User: The target is a bacterial DUF2241 domain-containing protein.

Target sequence: MSGIKDITQLLASMEPTLNPQAFVFCTSQSLTLEQAAALNPLGLFMEAEGITLILTREGAQAAGLDTSSDFRQITLTVHSSLEAVGLTAAIATELAQAGISANVVAAYYHDHIFIPAADAQRALTALTQLQQRSAQA

Starting binder: SEEEEDEGLLRAAKSLLKSIPKAIVFLANNQKKYSKEKYKEINKILIKLYKITVDLIEKIKKNLKKKNYKEIKKELKKVKKEFKKLKKKLQ

Modelled complex:
């Protein structure tokens, strides 16, 4: 399945959706992949330094993992090609111009943007306005 | 009453859902305290109990309207007993 490749069409068609759950990014050098998967993470990355885990705040807290970070997730509902040029850059640029830090995960079907919780509503508003501008152009 | 029993079952299952992941992380952080064989045994059981606990929570939520918890209660007691034994092995 391929997604939309034209950045103008992607921006106009996206529907930014804010996940009501809070998330944390954790790392572990001790967990195996099997153990990490049992924690029911939203996602994980195998890195040279260990496993990065994206967990709900509640899940990380229950497991006794570090909860010092505090993120919210915005999902762009449009299907994008992993090879599509410019979507991630356009999103990151818009948020940076608004002074919002973003951690973008370009997954198979959607881009997911992890924003500090304090900025999440501003980020959602900024991306919604970007979508509206792009749809009107 | 059945509603008090339902809340008690859900509370017990949710308590396990918090405790078992903490034990998994503890085991991983203290791997050198155990032989390879003991570590693998404890790990296998912890992951099994967690998966059963998640399944039990889903069954409890589905059965709130049906109010038939006999088998769920029995299985939850087994998970609690096995987890209690396993916590002693982690010491």
């Amino acid at each position: 399945m391929s997604g939309i490749k034209d950045i103008t069409q992607l921006l106009a068609s996206m529907e930014p959706t804010l996940n009501p759950q809070a998330f944390v990014f954790c790392t572990s050098q001790s967990l195996t992949l099997e153990q990490a998967a049992a924690l029911n993470p939203l996602g994980l990355f195998m890195e040279a330094e260990g496993i990065t885990l994206i967990l709900t705040r509640e899940g990380a807290q229950a497991a006794g993992l570090d909860t010092s970070s505090d993120f919210r997730q915005i999902t762009l509902t449009v299907h994008s090609s992993l090879e599509a040029v410019g979507l991630t850059a356009a999103i990151a640029t818009e948020l940076a111009q608004a002074g919002i830090s973003a951690n973008v995960v370009a997954a198979y079907y959607h881009d997911h943007i992890f924003i500090p919780a304090a900025d999440a509503q501003r980020a959602l508003t900024a991306l919604t306005q970007l979508q509206q501008r792009s749809a009107q152009a | 009453s059945e509603e008090e029993e339902d809340e008690g079952l859900l509370r017990a299952a949710k308590s396990l859902l918090k405790s078992i992941p903490k034990a998994i992380v503890f085991l991983a952080n203290n791997q050198k305290k155990y032989s390879k064989e003991k570590y693998k045994e404890i790990n296998k059981i912890l992951i099994k109990l967690y998966k059963i606990t998640v399944d039990l929570i889903e069954k409890i939520k589905k059965n709130l309207k049906k109010k038939n918890y006999k088998e769920i209660k029995k299985e939850l007691k087994k998970v609690k007993k096995e987890f209690k034994k396993l916590k002693k092995k982690l010491q």

All structures and binding effects here are computed predictions, not laboratory measurements.

The first variant combines N43A and I47K. Binder Asn43 hydrogen-bonds to target Gln35, and binder Ile47 rests against target Glu34 and Gln35. What is the predicted consequence for binding?

Reply: It becomes weaker, with no reliable pose, so the starting binder remains the working design. Losing the hydrogen bond or charging a nonpolar contact could be responsible.

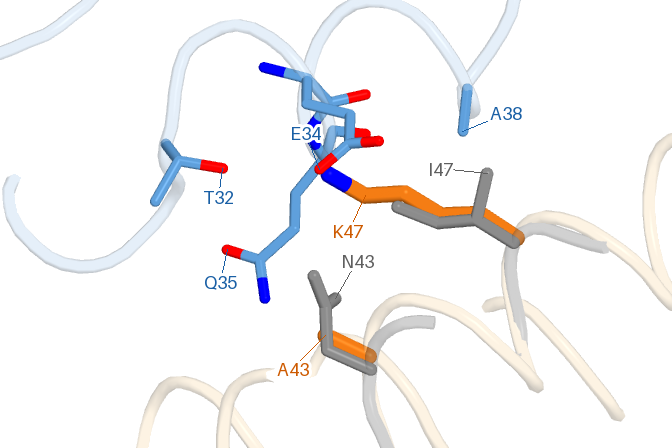
N43A and I47K overlaid on the earlier pose near target Glu34 and Gln35, with old side chains gray, new ones orange and target residues blue. Each close-up shows one of several predicted models, with close polar atoms joined by dashes; the discussion ignores those that don't recur across predictions.

User: Binder Val25 sits against target Leu39, Ala63 and Leu65, while binder Tyr39 hydrogen-bonds to target Gln35. How is modelled binding affected by V25W with Y39L?

Reply: Negatively, and the binder's placement becomes uncertain. Tryptophan may overfill that nonpolar patch, and leucine's side chain cannot hydrogen-bond.

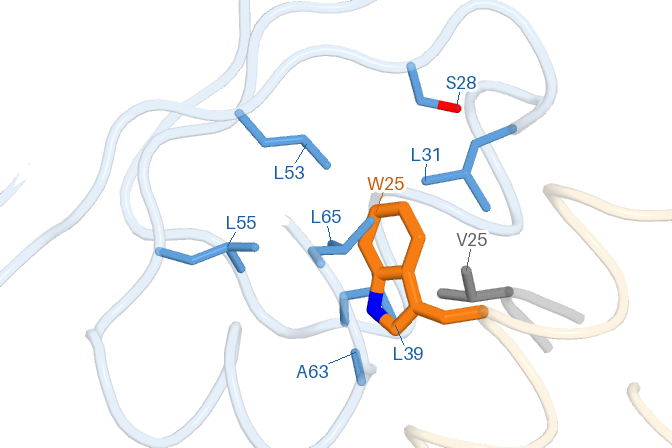
V25W overlaid near target Leu39, Ala63 and Leu65.

User: Binder Lys18 touches target Ala62, and binder Ile24 and Tyr39 meet target Gln35. Would predicted binding suffer with K18M, I24L and Y39S?

Reply: Yes, and no convincing complex forms. Serine is probably too short to replace tyrosine's hydrogen bond, though any of the swaps could contribute.

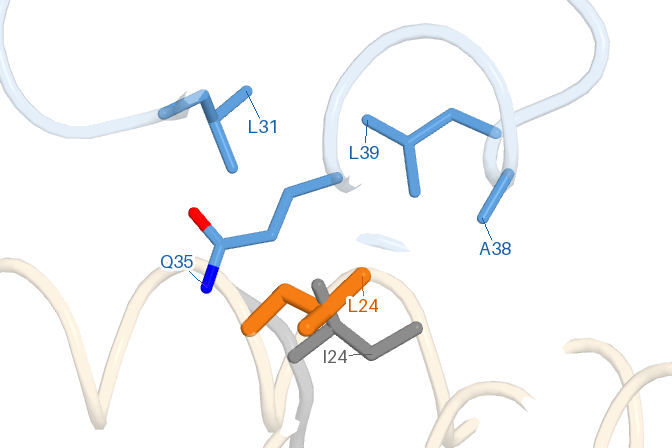
I24L overlaid near target Gln35.

User: Binder Ala12 has no steady contact, Lys22 grazes target Ala62 and Ala63, and Val25 covers the nonpolar patch. What should A12F, K22R and V25D do?

Reply: Predicted binding weakens, leaving the pose unresolved. Burying aspartate's charge among the target's leucines is a plausible cause.

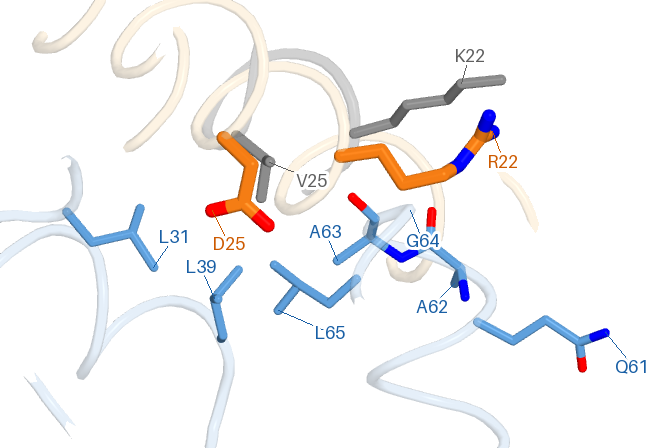
K22R and V25D overlaid near target Ala62, Ala63 and Leu65.

User: Binder Ala28 nestles against target Ser30 and Leu31, Tyr50 lies on target Ala38, and Lys22 skims target Ala62 and Ala63. How do K22R, A28I and Y50I affect modelled binding?

Reply: Negatively, with no trustworthy docking. One possibility is that isoleucine needs more room than the target's loop leaves at position 28.

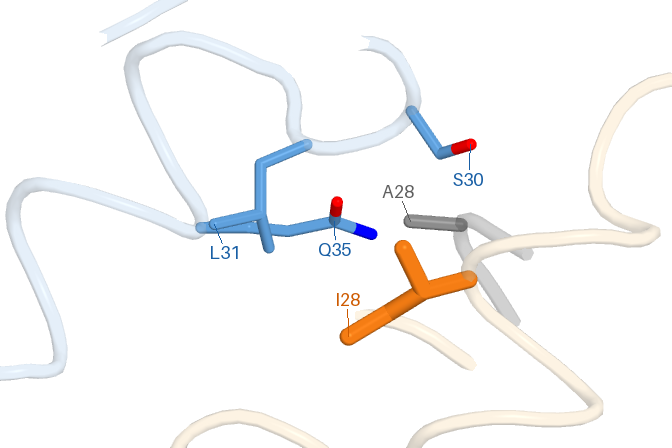
A28I beside target Ser30 and Leu31.

User: Would predicted binding suffer with I24L and Y39Q, where both original binder residues contact target Gln35?

Reply: Yes, and the arrangement is uncertain. Glutamine can hydrogen-bond but lacks tyrosine's reach, while leucine branches differently from isoleucine. Either might spoil the fit.

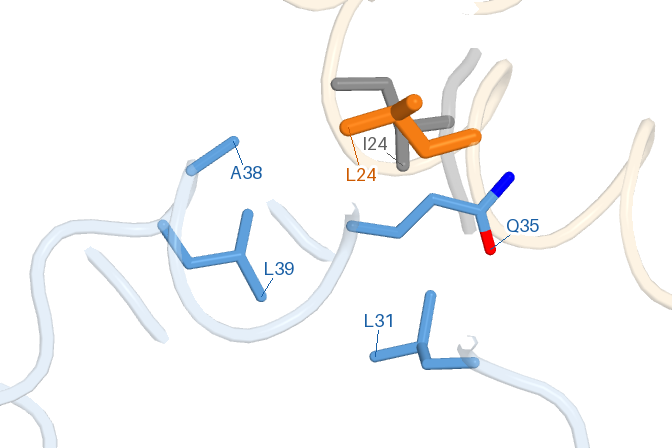
I24L beside target Gln35 and Leu39.

User: V25D and I47E replace the binder's contacts with the target's nonpolar patch and with its Glu34 and Gln35, respectively. What is the expected consequence?

Reply: Binding becomes weaker, without a dependable pose. Aspartate would face nonpolar side chains and glutamate could repel target Glu34, so both look unfavorable.

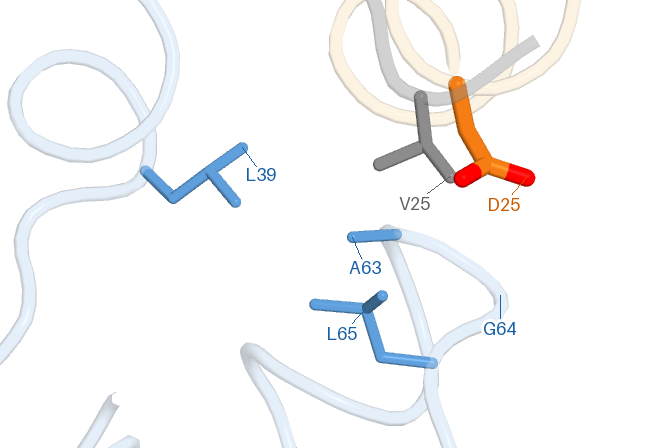
V25D overlaid near target Leu39, Ala63 and Leu65.

User: Binder Tyr39 bonds to target Gln35, and Tyr50 leans on target Ala38. How does modelled binding respond to Y39Q with Y50L?

Reply: Negatively, and the binder finds no clear position. Every replacement of Tyr39 so far has accompanied a loss, suggesting its hydrogen bond matters, although none came alone.

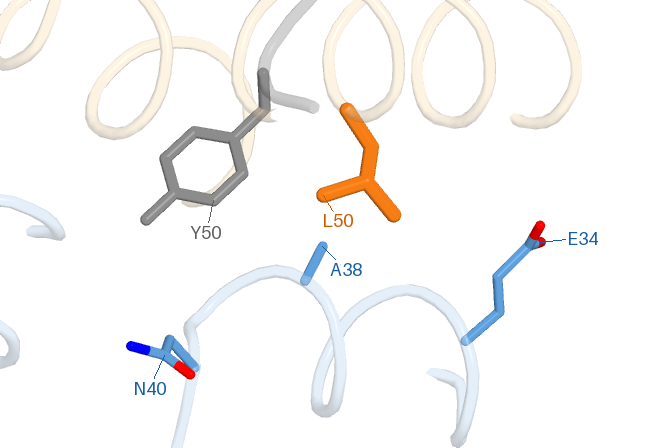
Y50L overlaid near target Ala38.

User: Binder Leu27 only brushes target Gln35, and Ala28 meets target Ser30 and Leu31. Would L27Q with A28G hurt predicted binding?

Reply: Yes, and the complex is poorly defined. Glycine removes the contacting methyl group and may loosen the binder's first helix, though glutamine's share is unknown.

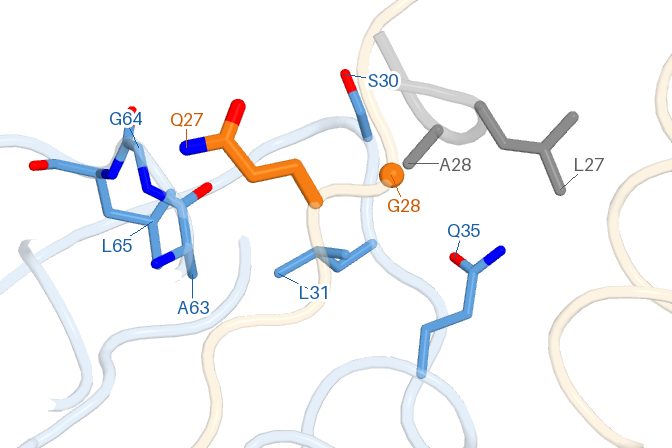
L27Q and A28G overlaid near target Ser30, Leu31 and Gln35.

User: What do the predictions make of K18E and A28L, changing the binder's contacts with target Ala62 and with target Ser30 and Leu31?

Reply: Binding becomes weaker, with no credible placement. Leucine may crowd the loop, and glutamate may be unwelcome on a target helix that carries Glu58.

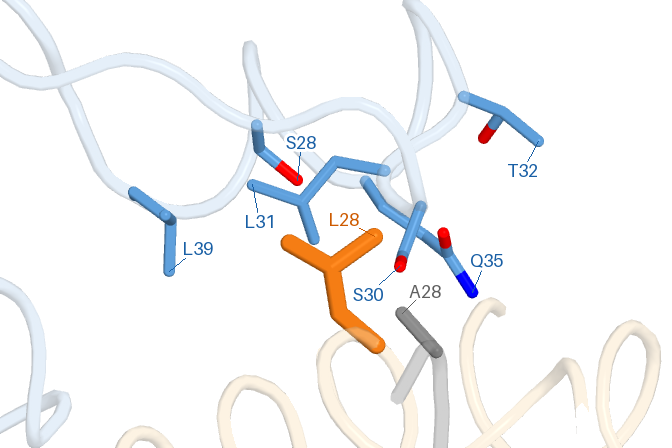
A28L overlaid near target Ser30 and Leu31.

User: Binder Asn29 hydrogen-bonds to target Ser30, and Val25 occupies the nonpolar patch. How is expected binding affected by V25E with N29L?

Reply: Negatively, and the pose is again unreliable. The pair probably mismatches both sites, putting charge against leucines and a hydrocarbon against serine's hydroxyl.

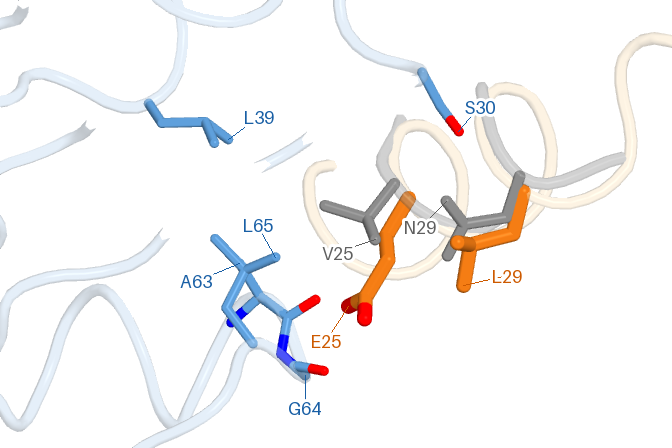
V25E and N29L overlaid near target Leu65 and Ser30.

User: Binder Lys18 rests on target Ala62, and Asn29 bonds to target Ser30. Would predicted binding suffer with K18A and N29D?

Reply: No, it would improve, and this becomes the working design. Binder Asp29 keeps the bond to Ser30, Ala18 just grazes Ala62, and Pro21 gains contact with target Leu39. Aspartate may be a stronger hydrogen-bond acceptor, or trimming lysine may let the helix settle, but the effects cannot be separated.

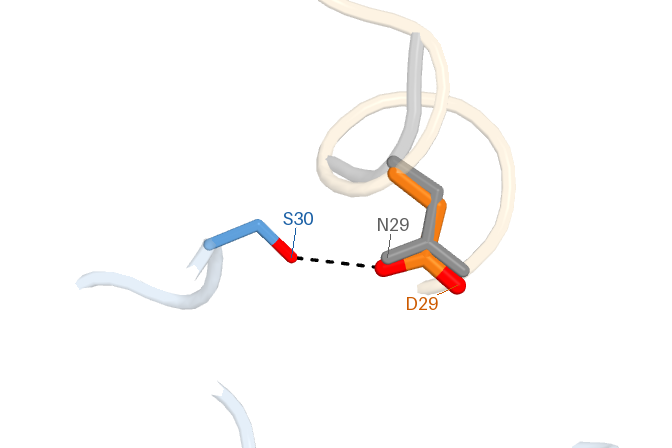
N29D beside target Ser30.

User: Binder Leu17 has no steady contact, while Asn43 both bonds to and presses against target Gln35. What is the modelled consequence of adding L17R and N43S?

Reply: Essentially none, so neither is kept. Binder Arg17 finds no steady partner, and Ser43 keeps the hydrogen bond but loses the packing. Binder Ile47 gains contact with target Ala38, while Tyr50 loses a hydrogen bond to that residue's backbone. A small polar side chain appears sufficient at 43.

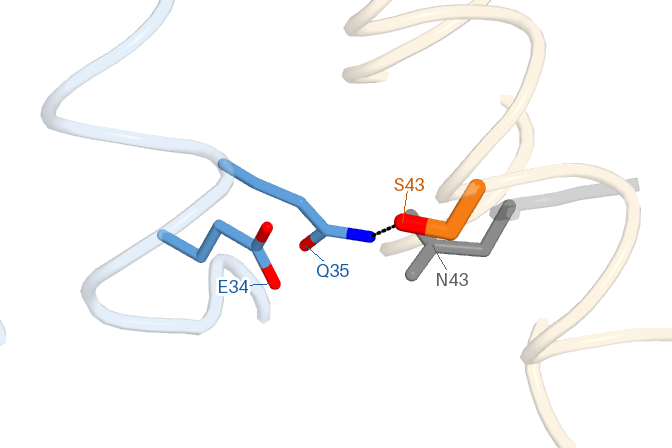
N43S beside target Glu34 and Gln35.

User: Binder Ala18 grazes target Ala62, Ala28 meets target Ser30 and Leu31, and Tyr39 bonds to target Gln35. How do A18G, A28L and Y39F affect predicted binding?

Reply: Very negatively, with no well-defined complex, so they are dropped. Glycine may destabilize the helix, leucine may crowd the loop, and phenylalanine lacks the bonding hydroxyl.

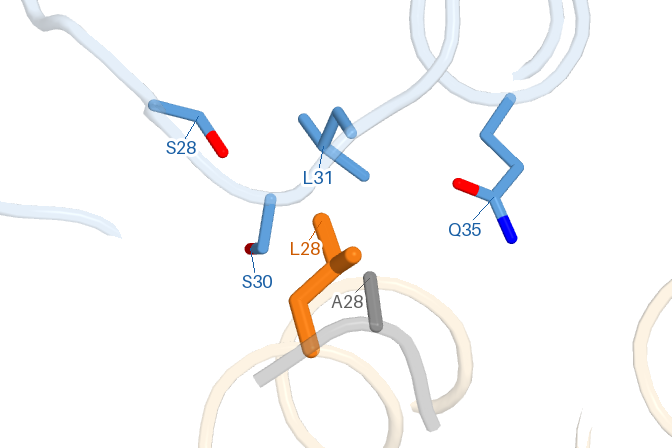
A28L overlaid near target Ser30, Leu31 and Gln35.

User: Binder Pro21 touches target Leu39 and Ala63, Tyr50 packs against target Ala38 and bonds to its backbone, and Thr53 has no steady contact. Would modelled binding suffer with P21Y, Y50A and T53V?

Reply: No, it would improve greatly, making this the working design. Binder Tyr21 spans target Leu39, Ala62 and Ala63, while Ala50 scarcely reaches Ala38 and Val53 has no steady partner. Binder Lys14 gains a salt bridge to target Glu58, and Ala18 now sits against Ala62. The ring plausibly covers more nonpolar surface, and removing proline may regularize the helix, though no swap is isolated.

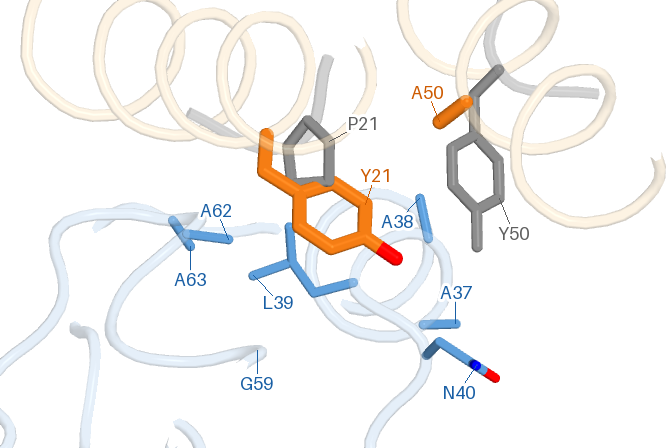
P21Y and Y50A near target Ala38, Leu39, Ala62 and Ala63.

User: Binder Lys22 now lies against target Ala62 and Ala63, and Ala28 against target Ser30 and Leu31. What is the expected consequence of K22H with A28H?

Reply: Binding becomes much weaker and the pose uncertain, so neither is adopted. Histidine may be too bulky at 28, as with the other enlargements there, though the swap at 22 could contribute.

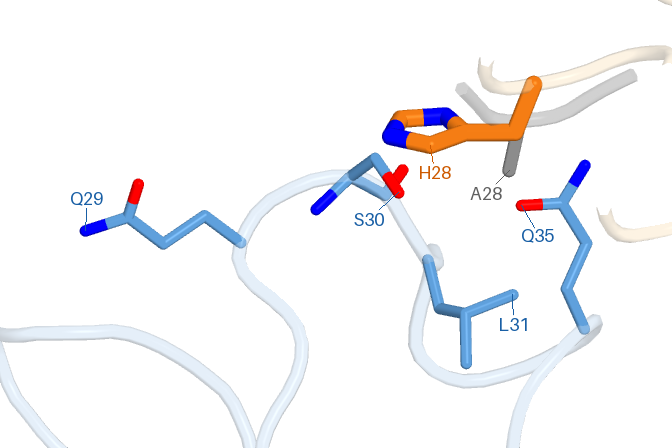
A28H overlaid near target Ser30 and Leu31.

User: Binder Lys22 contacts target Ala62 and Ala63, while Lys51 has no steady partner. How is predicted binding affected by K22R and K51R?

Reply: It isn't, really, and the working design stays. Binder Arg22 keeps those contacts and adds hydrogen bonds to the backbone of target Gln61 and Ala62, while Arg51 makes no steady contact. The new bonds bring no evident gain, which the contacts alone don't explain.

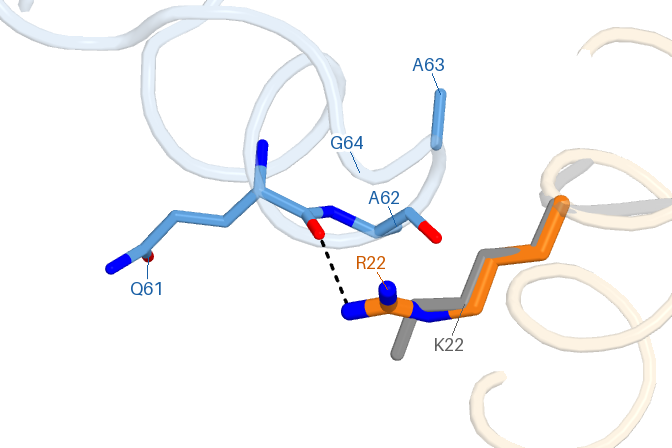
K22R beside target Gln61, Ala62 and Ala63.

User: Which design comes out best, and what does this target want?

Reply: The best carries K18A, P21Y, N29D, Y50A and T53V. It is predicted to bind far better than the start, with a confidently modelled interface.

Final binder: SEEEEDEGLLRAAKSLLASIYKAIVFLADNQKKYSKEKYKEINKILIKLAKIVVDLIEKIKKNLKKKNYKEIKKELKKVKKEFKKLKKKLQ

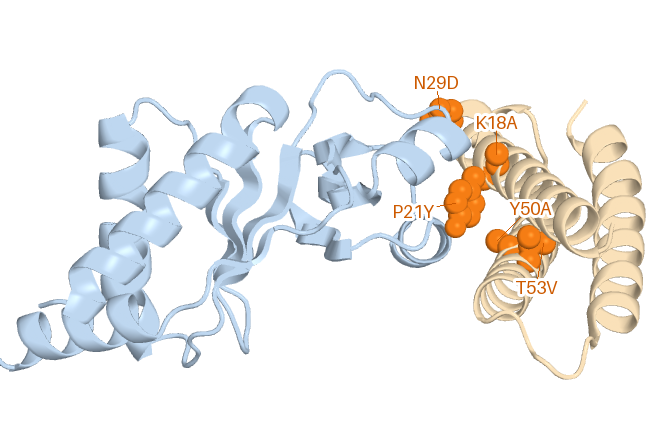
The final complex, with the target pale blue, the binder pale orange and side chains changed from the start as orange spheres.

The predictions favor nonpolar coverage of target Leu39, Ala62, Ala63 and Leu65 by the binder's first helix: alanine at 18, an aromatic ring at 21, lysine or arginine at 22, and compact valine at 25. At the edges, they favor binder Lys14 opposite target Glu58, and small Ala28 and hydrogen-bonding Asp29 at the target's Ser30 loop.

Around target Gln35, they favor isoleucines at binder positions 24 and 47, tyrosine at 39, and asparagine or serine at 43. Position 50 can be small.

They disfavor charge or great bulk at 25, anything larger or smaller than alanine at 28, charge at 47, and losing the hydrogen-bonding groups at 29, 39 or 43. Because swaps always came in combination, these preferences remain inferences.